Minibinder variants against a bacterial CdiA-CT RNase A domain-containing protein from Eubacteriales

Target sequence: MTFEQYKKRKEAIAGWYDTYVNETYTKLSRFGHLMEYHLNKSDRYLMGRCKRIHKNTSSFVGTPEDVMALIRGCLLENREELIEYLANEEDTEPWELVGVIHGNITGKVITTSPEHDWKQGALPCSEYLISIKKDPHAANHFVITSAYPFF

Starting binder, 64 residues: MLERLRRMNKERLRRYFNYKMNKFIAEGKVSKEKKEYLSKLLEEDQEKFIKEFYEILKRIEGVK

This is the structural model for those sequences.
């Protein structure tokens, strides 16, 4: 890609990125996955899933609206970096954004760590992940594949 | 991936590093001692840190 082609691609992406982010929380391809696995789940549910998949499990605690606003805010804070990521055709790897949980939302995690005594319940956490990948077939050129608290 | 790490400001790089290393430790793929060493390296020599962390990402996740 030439510098002039890259510049034009950045300008085009910037133009629709702002429109897309304002609508993204209603069009997240994985919103059902967020709701099913990572929103308002009990400690018992997270423990069961942790045993089943052999990985840490986690949940936001809050309203769906507040969680979606949190995600949208993180996308806006990272606008310039995401536009550069999307414009760079040579970068084909997923992008992972780390945000801080705030407002009327909390996060909790059940971990596979031997140090985590599950009798104490899920551990609080203050950070979360947004996982993004490029999708040349999506109207917005990327999809959010997951979002969840992590520890 | 190497260029992404270089473009991150230090606070964002630290958060991303902590996320990845905690995940790898939970999976048994990296030791807590390795994370501790790299945490110190980030504060002392960021370019060397980025190269070493990148090699871990390549080894474990196959990033390019």
């Amino acid at each position: 890609m030439t510098f002039e082609q890259y510049k034009k691609r950045k300008e085009a992406i910037a133009g629709w990125y702002d429109t897309y982010v304002n609508e993204t929380y209603t069009k997240l391809s994985r919103f059902g996955h967020l709701m099913e696995y990572h929103l308002n789940k009990s400690d018992r549910y997270l423990m069961g899933r942790c045993k089943r998949i052999h990985k840490n499990t986690s949940s936001f605690v809050g309203t769906p609206e507040d969680v979606m606003a949190l995600i949208r805010g993180c996308l806006l804070e990272n606008r310039e970096e995401l536009i550069e990521y999307l414009a760079n055709e040579e970068d084909t790897e997923p992008w992972e954004l780390v945000g801080v949980i705030h407002g009327n939302i909390t996060g909790k995690v059940i971990t596979t760590s031997p140090e985590h005594d599950w009798k104490q319940g899920a551990l609080p956490c203050s950070e979360y992940l947004i996982s993004i990948k490029k999708d040349p077939h999506a109207a917005n050129h990327f999809v959010i594949t997951s979002a969840y608290p992590f520890f | 991936m190497l260029e992404r790490l270089r473009r991150m400001n230090k606070e964002r790089l630290r958060r991303y590093f902590n996320y990845k290393m905690n995940k790898f430790i939970a999976e048994g793929k990296v030791s807590k001692e390795k994370k501790e060493y790299l945490s110190k390296l980030l504060e002392e020599d960021q370019e060397k840190f980025i190269k070493e962390f990148y090699e871990i990402l390549k080894r474990i996740e196959g990033v390019k």

All structures and binding outcomes here are computational estimates, and none has been measured.

The first variant pairs Arg15Phe with Tyr16Met on the binder's second helix. In the starting design, which is the initial baseline, Arg15 lies against target Val98 and Val100 and forms a salt bridge with Glu127, while Tyr16 grazes target Glu96 and Val98. Introducing the pair is predicted to lower binding sharply. No reliable pose emerges, and the two effects cannot be separated.

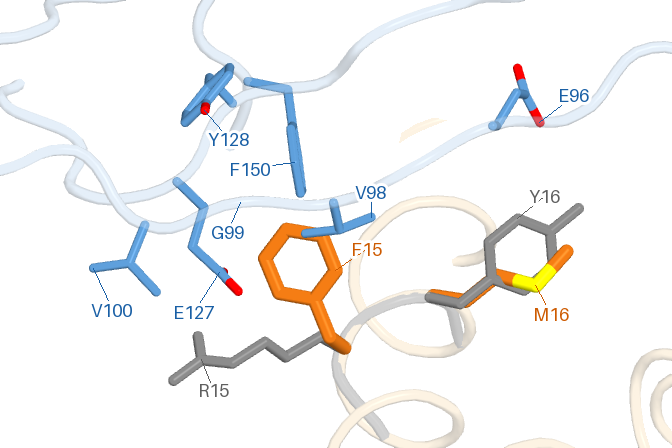
Arg15Phe and Tyr16Met overlaid on the baseline pose near target Glu96, Val98, Val100 and Glu127, with old side chains gray, new ones orange and target residues blue. Only one of the repeated predictions is pictured each time, with dashes for its possible hydrogen bonds; the text follows the consensus of the predictions, so the two can differ.

Lys32Tyr replaces a third-helix lysine that forms a salt bridge with target Glu115. The predicted interaction is essentially undisturbed, and the baseline stays. Tyrosine finds no lasting partner, which suggests the bridge contributes little.

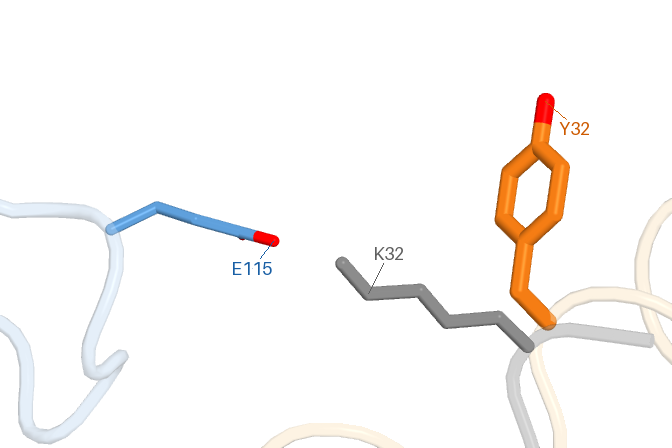
Lys32Tyr beside target Glu115.

Arg15Tyr alone changes the arginine that spans target Val98, Val100 and Glu127. In silico, affinity declines relative to the baseline. The binding mode is uncertain, but a rigid aromatic ring may fit poorly against these strand residues, and it cannot replace the salt bridge.

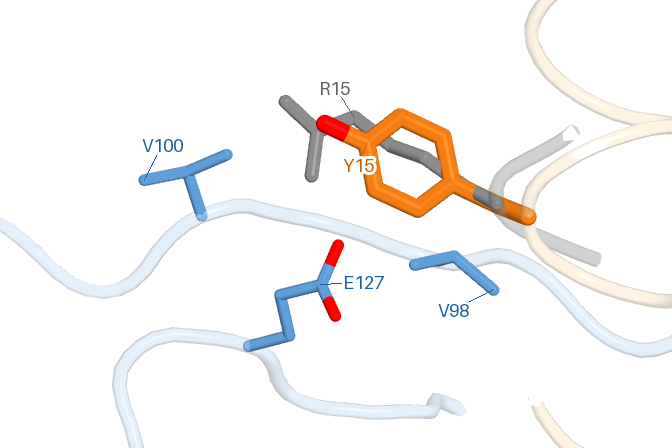
Arg15Tyr with target Val98, Val100 and Glu127.

Lys32Ile puts a branched hydrocarbon in place of the lysine paired with target Glu115. In the model, it seems to leave complex formation unaffected, and it is not adopted. Isoleucine makes no stable contact either, so the bridge again looks dispensable.

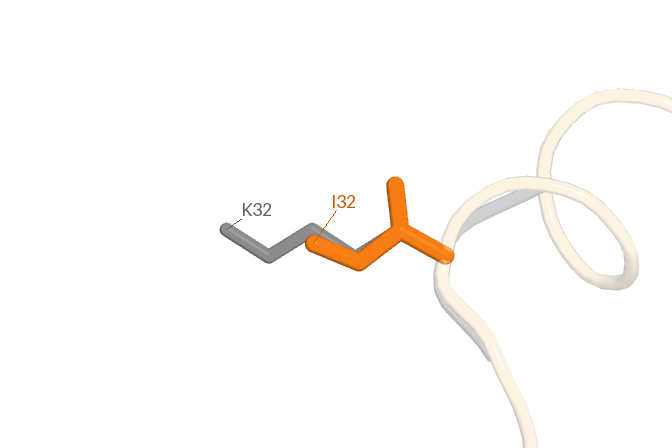
Lys32Ile, with the old binder overlaid on the new pose and no target residue near enough to draw.

Arg15Ile comes together with Ala26Ser. Arg15 holds its contacts with target Val98, Val100 and Glu127, and Ala26 only brushes target Thr112. The pair outperforms the baseline in predicted binding and becomes the new baseline. Ile15 packs against target Val98, Glu127 and Phe150, while Ser26 has no consistent partner. Binder Tyr16 settles onto target Val98, and binder Tyr19 trades its packing on Glu96 and Val98 for a hydrogen bond to target Tyr148. Compact nonpolar packing may outweigh the lost salt bridge, although neither mutation is tested alone.

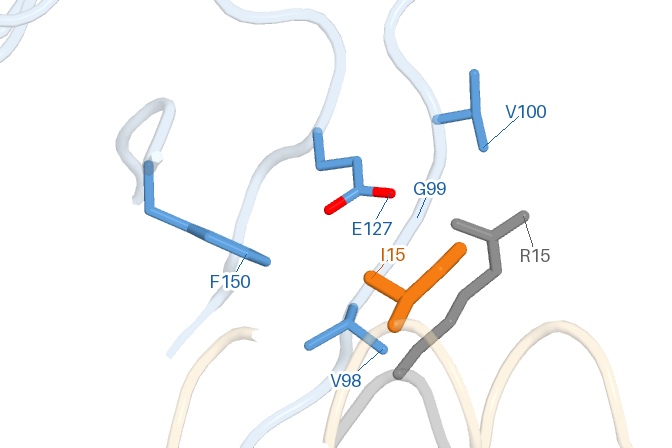
Arg15Ile with target Val98, Val100, Glu127 and Phe150.

Tyr19Arg replaces the second-helix ring that rests on target Leu129 and Phe150 and hydrogen bonds to Tyr148. The computed outcome is strongly negative for binding. The complex cannot be placed with confidence, plausibly because a charged group is costly to bury against this hydrophobic patch.

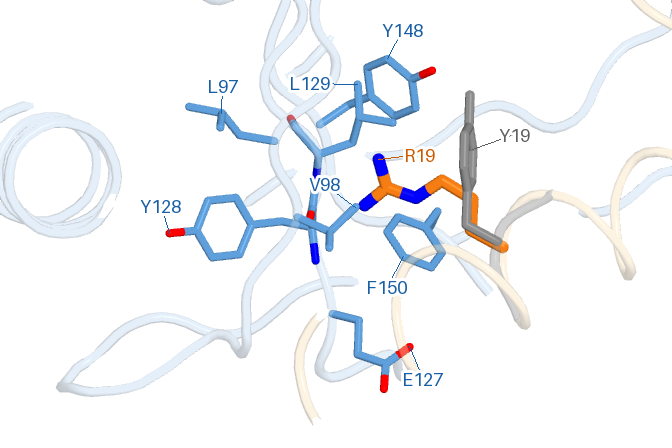
Tyr19Arg overlaid on the baseline pose near target Leu129, Tyr148 and Phe150.

Lys23Gln removes the charge from a second-helix residue with no regular target contact. Introducing it is expected to lower binding, so the baseline stands. Glutamine also lacks a partner, and binder Lys32 regains its bridge to target Glu115. These contacts do not explain the decline.

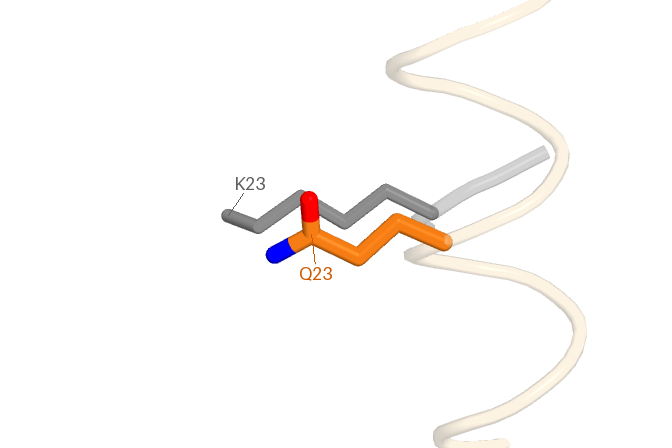
Lys23Gln, with no target residue near enough to draw.

Arg4Leu and Arg12Asn are made together. Arg4, on the first helix, packs against target Tyr85 and Trp95, forms a salt bridge with Asp91 and hydrogen bonds to the backbone of Glu93 and Pro94. Arg12, on the second helix, hydrogen bonds to target Asn78. Due to these mutations, the predicted interaction is severely undermined. There is no dependable pose to inspect. Both replacements are shorter and uncharged, and either could be responsible.

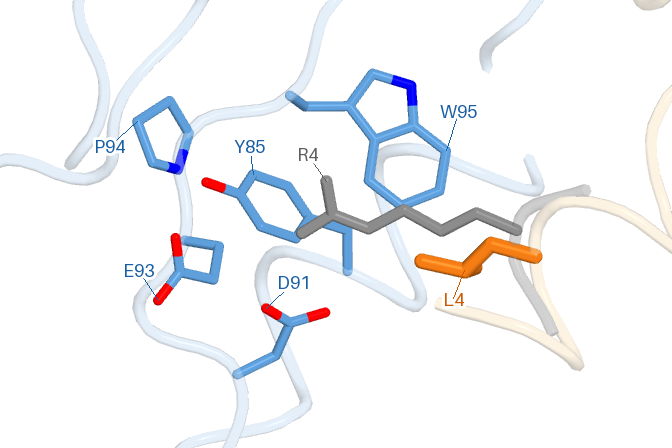
Arg4Leu overlaid on the baseline pose near target Tyr85, Asp91, Glu93, Pro94 and Trp95.

Tyr16Lys changes a residue that now hydrogen bonds to target Glu96 and packs against both it and Val98. The variant's modelled affinity falls below the baseline's. Lysine forms a salt bridge with Glu96 but loses the packing, so covering this strand probably matters more than pairing with its charge.

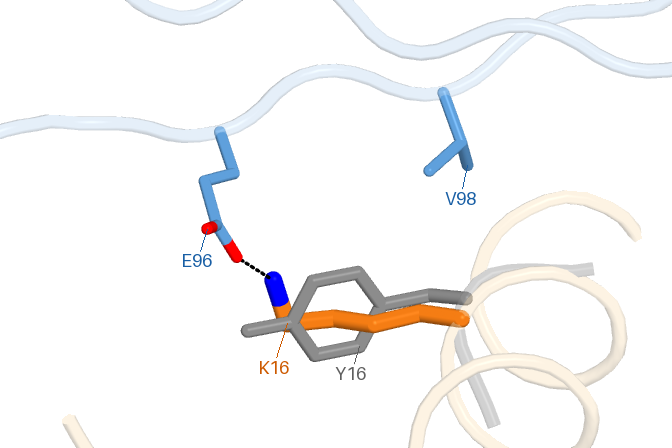
Tyr16Lys with target Glu96 and Val98.

Ser26Thr adds a methyl group to a second-helix residue with no persistent contact. Relative to the baseline, predicted complex formation is about the same, and serine stays. Threonine just reaches target Thr112, apparently too lightly to matter.

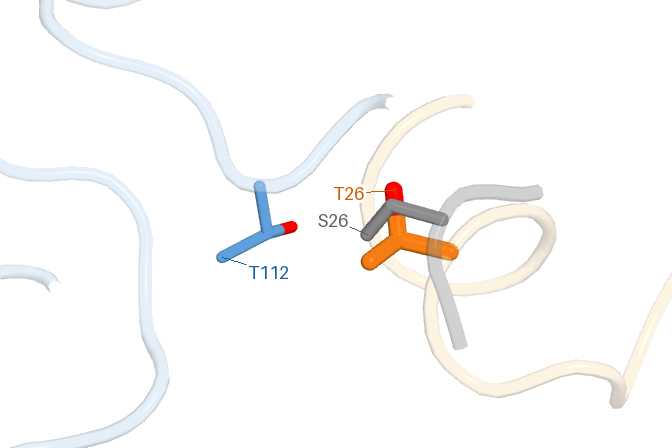
Ser26Thr beside target Thr112.

Glu52Ala trims a fourth-helix residue that does not engage the target. It roughly matches the baseline in computed binding and is not carried forward. Alanine makes no contact either, as expected for a position outside the interface.

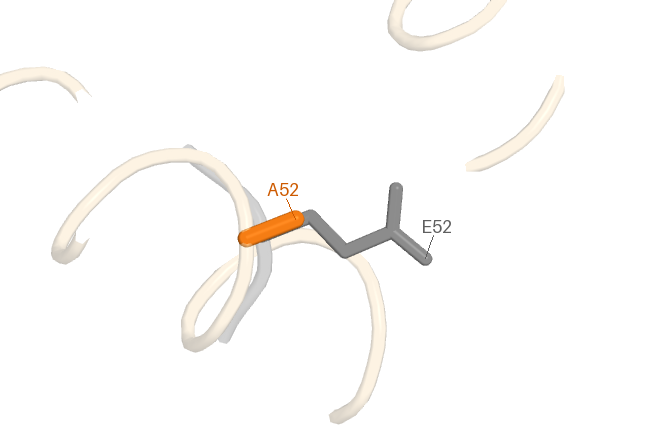
Glu52Ala, with no target residue near enough to draw.

Tyr19Gln puts a neutral amide where the ring meets target Leu129, Phe150 and Tyr148. The computed effect on binding is heavily negative, and no trustworthy pose results. Since glutamine fares like arginine, the likely problem is polarity and lost nonpolar surface, beyond charge alone.

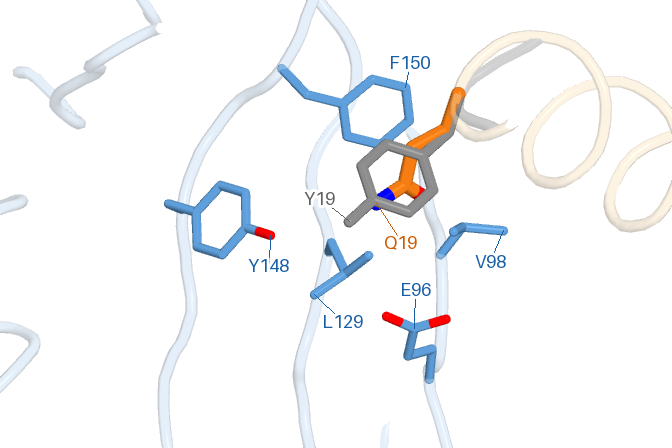
Tyr19Gln overlaid on the baseline pose near target Leu129, Tyr148 and Phe150.

Arg4Lys keeps the positive charge at the position that engages target Tyr85, Asp91, Trp95 and the backbone of Glu93 and Pro94. Introducing it is predicted to weaken binding. Only the packing on Trp95 survives. Arginine's flat guanidinium group can donate hydrogen bonds in several directions while lying against aromatic rings, which lysine's amine probably cannot reproduce.

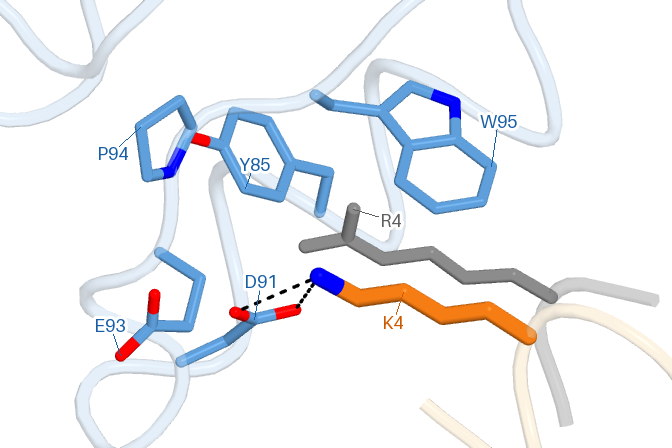
Arg4Lys with target Tyr85, Asp91, Glu93, Pro94 and Trp95.

Arg12Met substitutes a long nonpolar chain for the arginine bonded to target Asn78. Due to this mutation alone, the modelled interaction is badly undermined, leaving no credible pose. Methionine can neither donate that hydrogen bond nor complement the acidic residues on the same target helix, which may explain the loss.

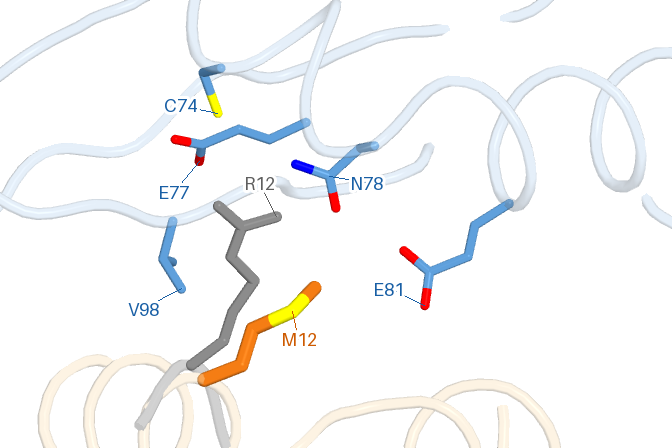
Arg12Met overlaid on the baseline pose near target Glu77, Asn78, Glu81 and Val98.

Ile15Ala shortens the side chain that contacts target Val98, Glu127 and Phe150. In silico, affinity drops relative to the baseline. Alanine reaches only Val98, and binder Tyr16 loses its own packing on that valine. Isoleucine's bulk thus appears useful, filling space that a methyl group leaves open.

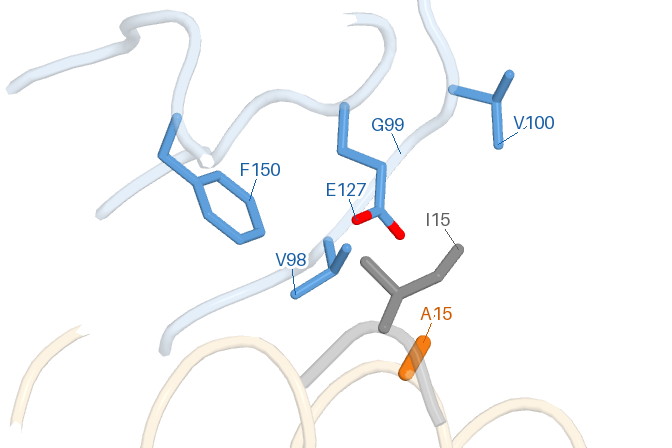
Ile15Ala with target Val98, Glu127 and Phe150.

Glu11His changes a second-helix residue that only skims target Val100. Relative to the baseline, it seems to strongly disfavor complex formation in the model. No convincing pose is found, and so slight an original contact does not account for so large an effect.

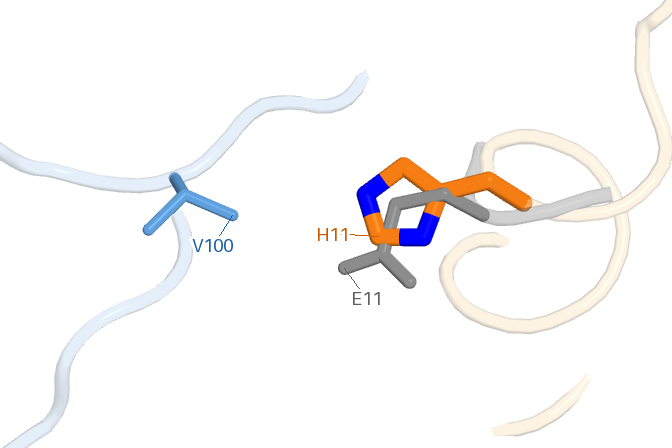
Glu11His beside target Val100.

Tyr19Ile puts a branched aliphatic side chain in place of the ring on target Leu129 and Phe150 and the hydroxyl bonded to Tyr148. It far outperforms the baseline in predicted binding and becomes the new baseline. Ile19 keeps Leu129 and Phe150 and adds target Phe151. Binder Asn22 now packs against Phe151 and hydrogen bonds to its backbone, and binder Lys32 pairs with target Glu115. A smaller but still hydrophobic residue likely lets the helix sit more snugly against the target's C-terminal phenylalanines.

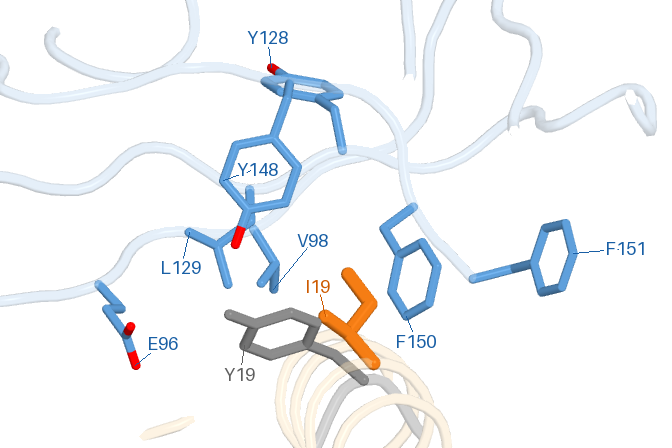
Tyr19Ile with target Leu129, Tyr148, Phe150 and Phe151.

Lys23Gln is tried again on this baseline, where the lysine lightly touches target Phe150. The computed outcome is strongly positive for binding, and the variant takes over as the baseline. Gln23 packs against Phe150, where a neutral amide may be easier to bury than a charged amine. The same mutation was unfavorable alongside Tyr19, so its value appears to depend on Ile19 bringing this position within reach of the target.

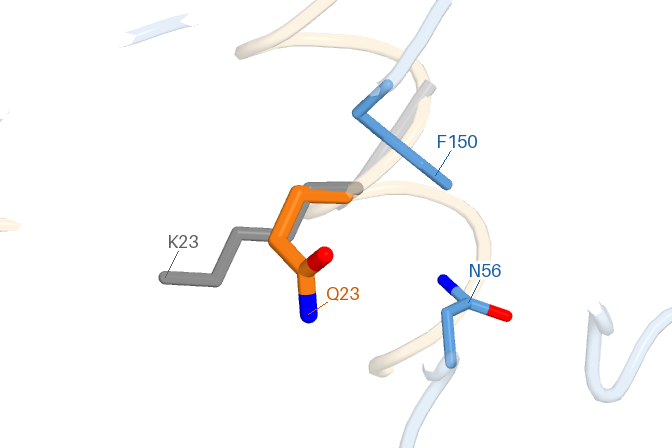
Lys23Gln with target Asn56 and Phe150.

Ile15Arg is combined with Ile19Phe. Ile15 rests on target Val98 and Glu127, and Ile19 on target Tyr128, Leu129, Phe150 and Phe151. Introducing both is predicted to lower binding greatly, so the baseline holds. The pose is unresolved and the mutations are not separated, though the result fits a preference for compact aliphatic residues at these positions.

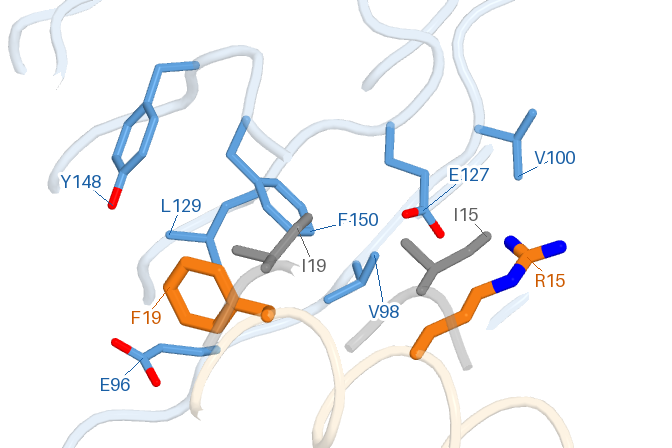
Ile15Arg and Ile19Phe with target Val98, Glu127, Leu129 and Phe150.

The best design carries Arg15Ile, Tyr19Ile, Lys23Gln and Ala26Ser. It has a confidently modelled interface and is predicted to bind far better than the start.

Final binder: MLERLRRMNKERLRIYFNIKMNQFISEGKVSKEKKEYLSKLLEEDQEKFIKEFYEILKRIEGVK

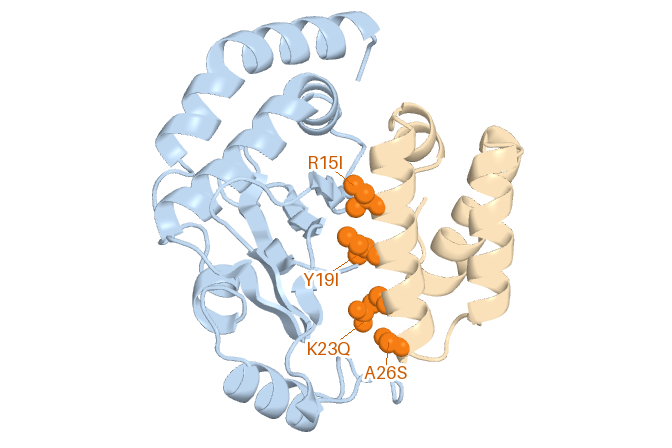
The final complex, with the target pale blue, the binder pale orange and side chains that differ from the start as orange spheres.

The predictions favor a binder whose second helix lays compact hydrophobic side chains on the target's strands and C-terminal loop. Isoleucine suits binder position 15, against target Val98 and Glu127, and position 19, against Tyr128, Leu129, Phe150 and Phe151. Binder Tyr16 covers target Glu96 and Val98, Asn22 holds Phe151, and a neutral Gln23 on Phe150 is favored once Ile19 is present.

Around that core, the predictions favor arginine at binder position 4, for target Asp91, Pro94 and Trp95, and at position 12, which in the final model reaches target Asn78, Glu81 and Val98. Binder Arg7 and Lys20 form salt bridges with target Glu84 and Glu96 but were never varied. Binder positions 26, 32 and 52 tolerated the mutations tried, although Ser26 ends up hydrogen bonded to target Asn56. The changes to avoid, on these predictions, are arginine or glutamine at 19, tyrosine or alanine at 15, lysine at 4 or 16, methionine at 12 and histidine at 11.